The target was a putative transcriptional regulator from Chromatiaceae.

Target sequence: MNTKELNDAIGQRLREARQAQGLSLAQLSERTGNELSKSRISNYEQGIRRMGIEQAQTLTQALGTVSPVYLLCLDDSAPELSPEEQRLIGNFRAADPTGRLRVLEAAEEAKNG

Starting minibinder sequence: MSKEELREELMRRIERLGYTADNPAAREAAIAFYRLLSNDSGISERTLRILLILLDEAEEEERR

This is the structural model for those sequences.
């Protein structure tokens, strides 16, 4: 992955996370305690500038819905997944906390027999 | 440099950043990335290279 592709991917993830919560650039900036201006956040989203590890932590704390690992495109720890595995993960992510625990318990029981 | 050598080098640099950073956000980020590298169950060379870029930039910003 070249630098341009990384900047664009990070920017896309930031914009999607912000928009999913209905936040304007100014509102997100305010949530960071104005540590990051709306201009700076806009540059991150457009891929003009790449956020660093400090800014990723600040933004994800302000967003509350994604992790710095996700935002910085470091979440490739999962290998290629089968369609069944993808459905399982999708269902898990859609579940509420109680449902997620049930999925984890079922998986642990299946692993142990 | 092998993938494992790169991973261990990045762990050392992240730990150093966590001790030297004045900003709480930088320290929290370092903790998260250290956990990522410590719990390696298939971390890719691509991810290690992204971390290398980010750490290089963070160290350059500290020199400013």
């Amino acid at each position: 992955m070249n630098t341009k592709e990384l900047n664009d991917a990070i920017g896309q993830r930031l914009r999607e996370a912000r928009q999913a919560q209905g936040l304007s650039l100014a509102q997100l900036s305010e949530r960071t305690g104005n540590e990051l201006s709306k201009s700076r956040i806009s540059n991150y989203e457009q891929g003009i500038r790449r956020m660093g590890i400090e800014q990723a932590q600040t933004l994800t704390q302000a967003l509350g819905t994604v992790s710095p690992v996700y935002l910085l495109c470091l979440d490739d720890s999962a290998p290629e997944l089968s369609p069944e595995e993808q459905r399982l993960i999708g269902n898990f992510r859609a579940a509420d906390p109680t449902g997620r625990l049930r999925v984890l318990e079922a998986a642990e029981e299946a692993k142990n027999g | 440099m092998s993938k494992e050598e790169l991973r261990e080098e990045l762990m050392r640099r992240i730990e150093r950043l966590g001790y030297t950073a004045d900003n709480p956000a930088a320290r929290e980020a370092a903790i998260a990335f250290y956990r990522l590298l410590s719990n390696d169950s298939g971390i890719s060379e691509r991810t290690l290279r992204i971390l290398l870029i980010l750490l290089d930039e963070a160290e350059e910003e500290e020199r400013r």

All structures and binding changes here came from computational prediction, and none was measured.

Step 1 changed binder leucine 36 to proline and glutamate 61 to leucine, and the variant was predicted to bind worse than the start. Pro36 lost the leucine's contact with target Val69, while position 61 made no lasting contact either way. The binder shifted, parting its Asn23 from target Glu54 and its Ala25 from target Gln57. Proline may have distorted the second helix, though it was not tested alone. The starting design was kept.

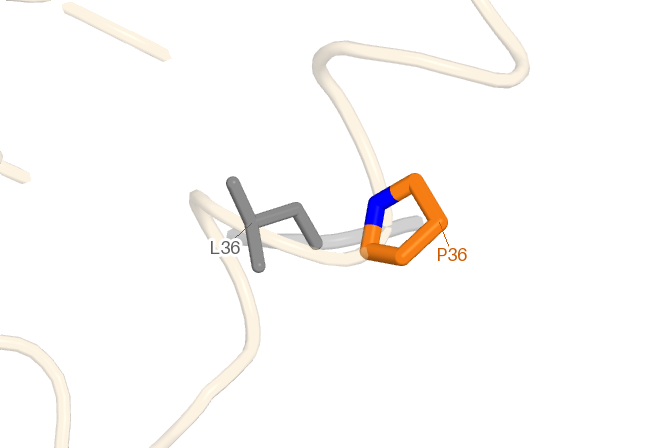
Leucine 36 to proline, with the old binder overlaid on the new pose, the old side chain gray, the new one orange and no target residue (otherwise blue) near enough to draw. The close-ups each come from a single predicted structure, whose polar contacts are dashed; the discussion ignores those that don't recur across predictions.

In step 2, binder phenylalanine 33 went to isoleucine, and predicted affinity rose. The ring had rested against target Ile53, Pro68, Val69, Leu72 and Leu74. Ile33 reached only Ile53 and Leu74, but binder Leu54 now met target Leu74 too. The smaller hydrophobe perhaps let the helices settle better on this nonpolar patch. This became the best design so far.

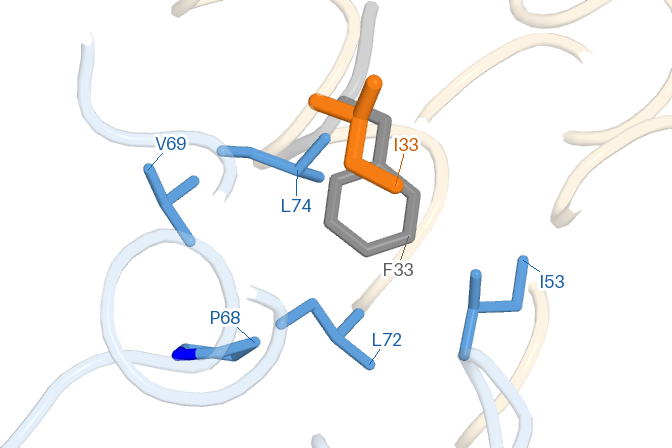
Phenylalanine 33 to isoleucine, with target Ile53, Pro68, Val69, Leu72 and Leu74.

Step 3, binder glutamate 28 to arginine and threonine 47 to serine, seemed to hurt predicted binding badly. Glu28 had hydrogen-bonded to target Gln57 and Gln61, while Thr47 had lain against target Leu74 and bonded to Asp76. Either site could have mattered, but the variant could not be placed reliably, and it was dropped.

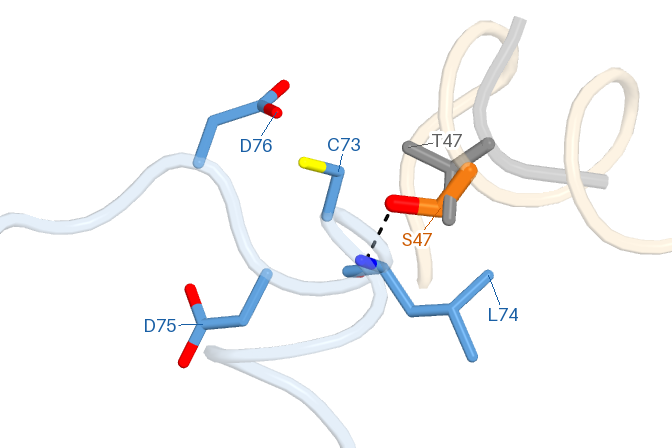
Threonine 47 to serine, with target Cys73, Leu74, Asp75 and Asp76.

Step 4, binder alanine 26 to aspartate and glutamate 57 to glutamine, strongly destabilized the modelled complex and was discarded. Ala26 had touched target Glu54, and Glu57 had formed a salt bridge with target Arg50. Both mutations altered charge beside a charged partner, but the new pose was too uncertain to show a cause.

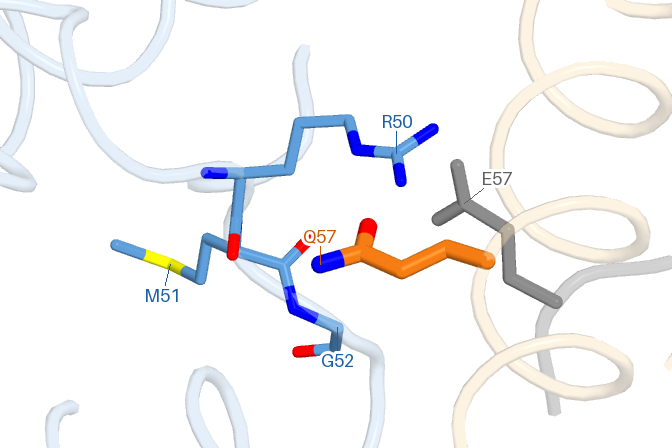
Glutamate 57 to glutamine, with target Arg50, Met51 and Gly52.

For step 5, binder threonine 47 to asparagine with glutamate 57 to glutamine, the computed verdict was very unfavorable. No dependable pose emerged. Asparagine lacks the methyl group that probably suited target Leu74, and glutamine lacks the charge that paired with target Arg50. Neither was kept.

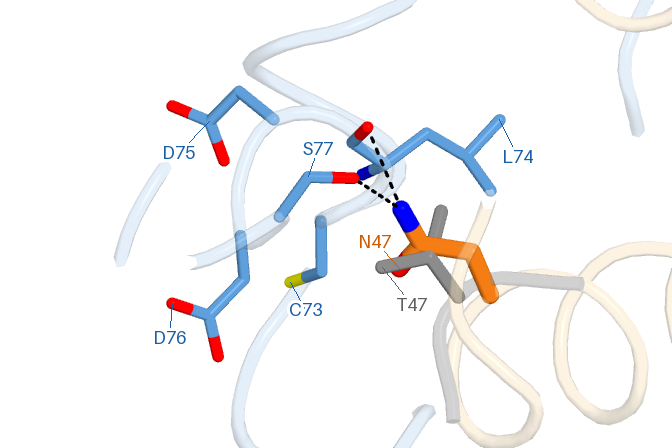
Threonine 47 to asparagine, with target Cys73 through Ser77.

In step 6, the binder bearing aspartate 40 to glutamine and isoleucine 53 to phenylalanine was predicted to stick far worse than the best design so far. Asp40 had sat near the like-charged target Asp76, and binder Ile53 had grazed target Arg50. The ring's bulk may have outweighed any relief of repulsion, but the placement was unreliable. Both were dropped.

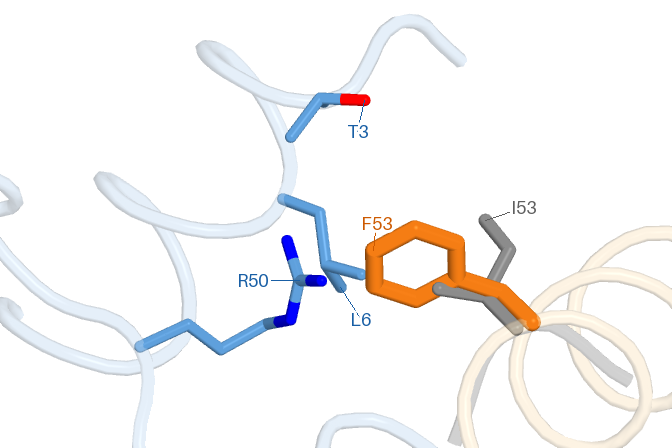
Binder isoleucine 53 to phenylalanine, overlaid on the earlier pose, with target Thr3, Leu6 and Arg50.

Step 7 changed binder alanine 26 to tyrosine and glutamate 57 to serine, and predicted affinity fell sharply. A large ring replaced the methyl beside target Glu54, and a short neutral side chain replaced the partner of target Arg50. Without a trustworthy pose, the cause stayed open, and the pair was set aside.

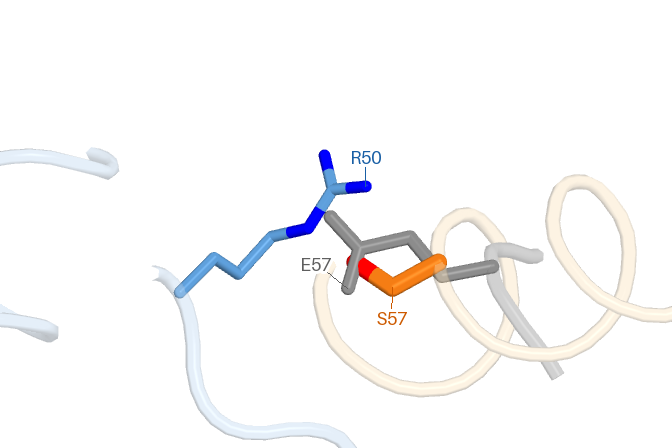
Glutamate 57 to serine, with target Arg50.

Step 8, binder serine 44 to phenylalanine alone, appeared to hurt modelled binding greatly. This loop serine had hydrogen-bonded to target Asp76 through both backbone and side chain, whereas Phe44 merely leaned on it. Trading a carboxylate's polar partner for a bulky nonpolar ring likely explained the loss. Ser44 stayed.

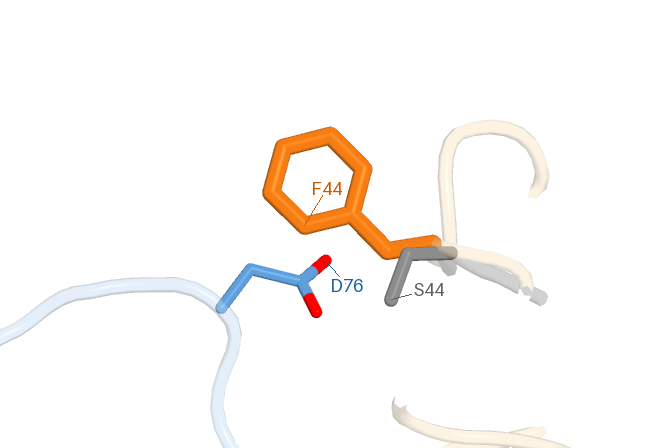
Serine 44 to phenylalanine, with target Asp76.

Step 9, binder alanine 30 to leucine and isoleucine 43 to asparagine, greatly stabilized the predicted complex. Ala30 had only brushed target Ile53, but Leu30 nestled against it, and binder Ala29 gained contact with target Pro68. Position 43 skimmed target Asp76 before and after. Fuller hydrophobic packing seemed the likelier cause, although this step did not isolate it. Both mutations were carried forward.

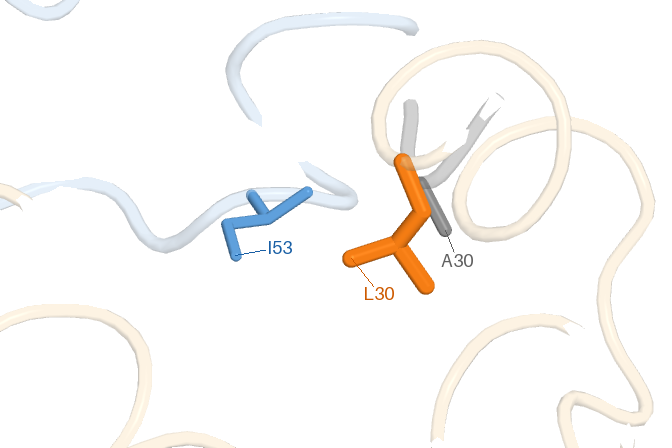
Alanine 30 to leucine, with target Ile53.

For step 10, binder threonine 47 to alanine and leucine 51 to valine, the prediction was strongly unfavorable. Ala47 lost the hydrogen bonds to target Asp76 and the Leu74 backbone and scarcely reached Leu74, which Val51 still touched. Binder Ile33 also left target Ile53. Trimming both side chains probably loosened the fit, and neither mutation was retained.

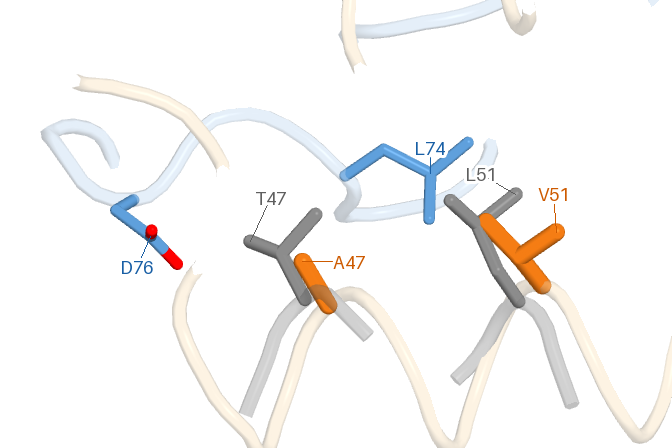
Threonine 47 to alanine and leucine 51 to valine, with target Leu74 and Asp76.

In step 11, the binder with alanine 26 to glutamate and glutamate 57 to asparagine was predicted to hold the target better. Asn57 replaced the salt bridge to target Arg50 with a hydrogen bond and close contact, while binder Glu60 and Glu61 formed new salt bridges to that arginine. Binder Leu54 also reached target Leu6. These gains may have outweighed placing Glu26 near the like-charged target Glu54. Position 57 evidently did not have to be acidic, and both mutations were kept.

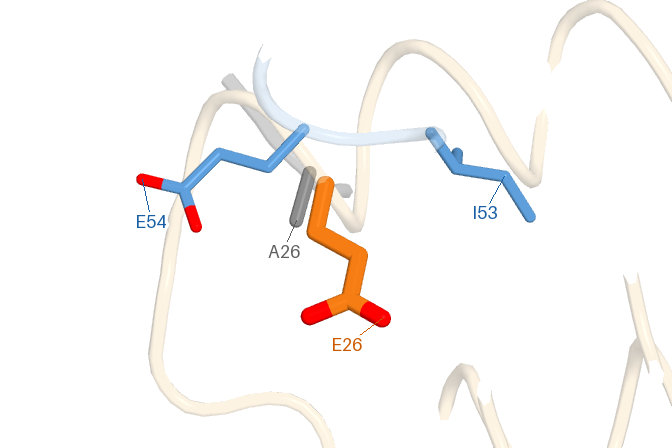
Alanine 26 to glutamate, with target Ile53 and Glu54.

Step 12 changed binder arginine 46 to lysine, and predicted affinity stayed about the same. Both formed a salt bridge with target Asp76, suggesting that either positive group served. Arg46 was retained.

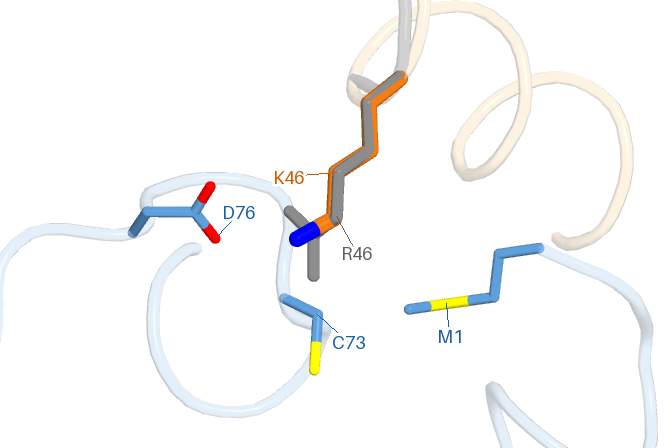
Arginine 46 to lysine, with target Met1, Cys73 and Asp76.

Step 13, binder alanine 29 to histidine and leucine 54 to alanine, looked very damaging to predicted binding. Ala29 had sat against target Gln57, and Leu54 against target Leu6, Leu72 and Leu74. Crowding at the first site and a cavity at the second were both plausible, but the pose was too doubtful to tell. The variant was dropped.

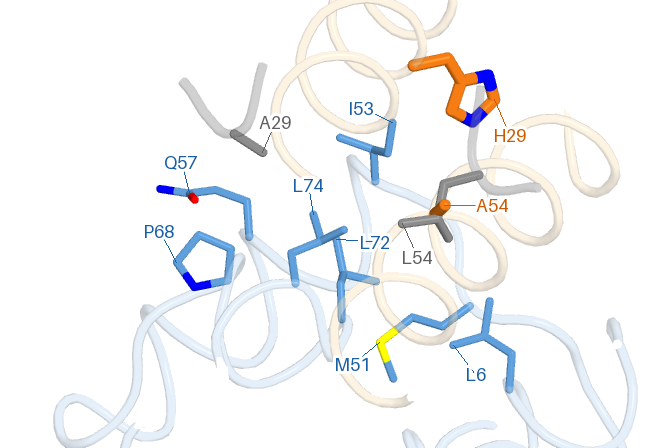
Leucine 54 to alanine and alanine 29 to histidine, overlaid on the earlier pose, with target residues including Leu6, Gln57, Leu72 and Leu74.

Step 14, binder alanine 29 to glycine and asparagine 43 back to isoleucine, stabilized the modelled complex. Gly29 only grazed target Ile53 and Gln57, position 43 had no lasting contact in either form, and binder Glu28 lost its hydrogen bond to target Gln61. The contacts did not explain the gain. This became the best design so far.

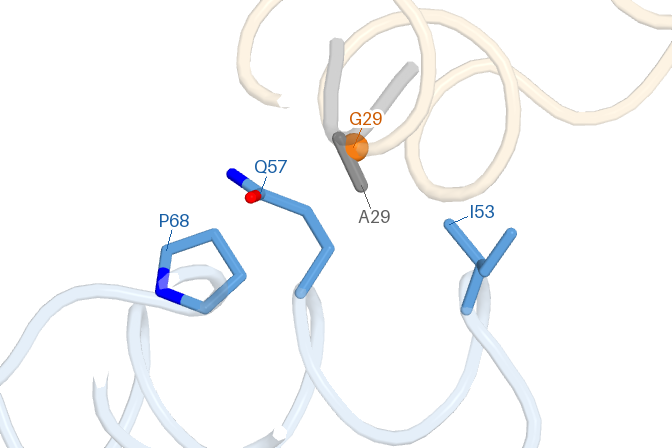
Alanine 29 to glycine, with target Ile53, Gln57 and Pro68.

For step 15, binder threonine 47 to serine and isoleucine 53 to methionine, the computed verdict was unfavorable. Ser47 still touched target Leu74, but its hydrogen bond went to that residue's backbone instead of Asp76's. Met53 added target Asn2 and Thr3 to the existing Leu6 contact, while binder Glu60 lost its salt bridge to target Arg50. The wider reach apparently did not repay these rearrangements, and neither mutation was kept.

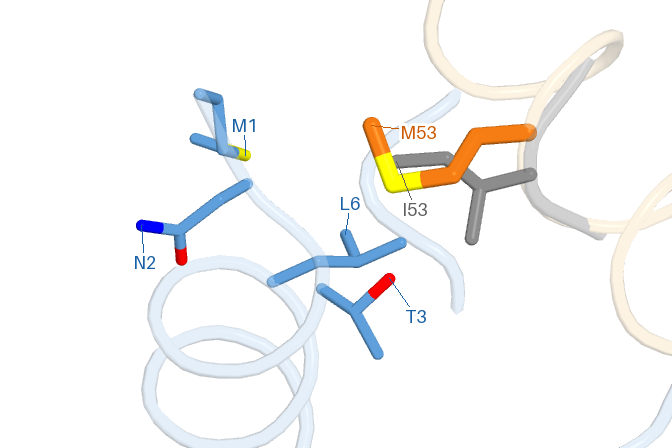
Binder isoleucine 53 to methionine, with target Met1, Asn2, Thr3 and Leu6.

In step 16, the binder bearing serine 2 to threonine and glutamate 61 to aspartate was predicted to bind about as well as the best design so far. Position 2 never engaged the target steadily, and the shorter Asp61 preserved the salt bridge to target Arg50. The pair was not adopted.

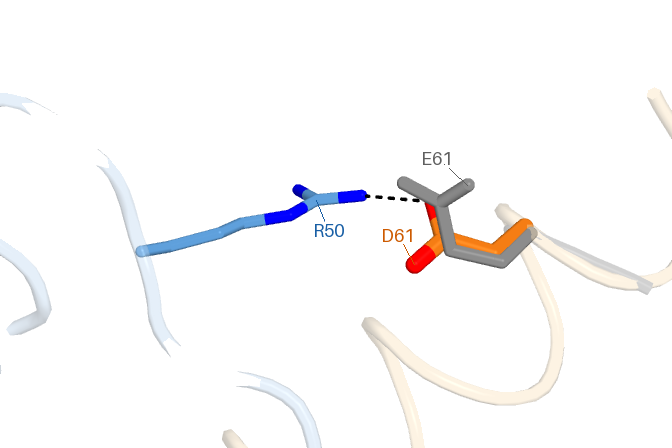
Glutamate 61 to aspartate, with target Arg50.

The best design overall came from step 14 and was predicted to bind far better than the start, with a confidently modelled interface. Its new residues were Glu26, Gly29, Leu30, Ile33 and Asn57.

Final sequence: MSKEELREELMRRIERLGYTADNPAEREGLIAIYRLLSNDSGISERTLRILLILLDNAEEEERR

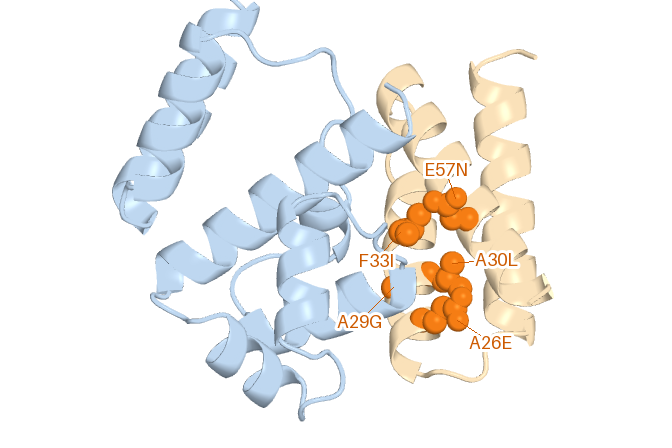
The final complex, with the target pale blue, the binder pale orange and side chains that differ from the start as orange spheres.

The predictions favored an aliphatic center on the binder: Leu30 and Ile33 against target Ile53, and Ile33, Leu36, Ile50, Leu51 and Leu54 around target Leu74, with binder Ile50, Ile53 and Leu54 covering target Leu6. Near target Asp76, they favored small, polar Ser44 and Thr47 and a positive side chain at 46. Target Arg50 was suited by binder Asn57 with acids at 60 and 61, while binder Asn23 and Glu28 hydrogen-bonded to target Glu54 and Gln57, respectively.

On the binder, the predictions disfavored phenylalanine at 33 or 44. Every replacement of Thr47 also fared poorly, as did proline at 36, histidine at 29, alanine at 54, glutamine or serine at 57, and phenylalanine or methionine at 53, though each was tried only alongside another mutation.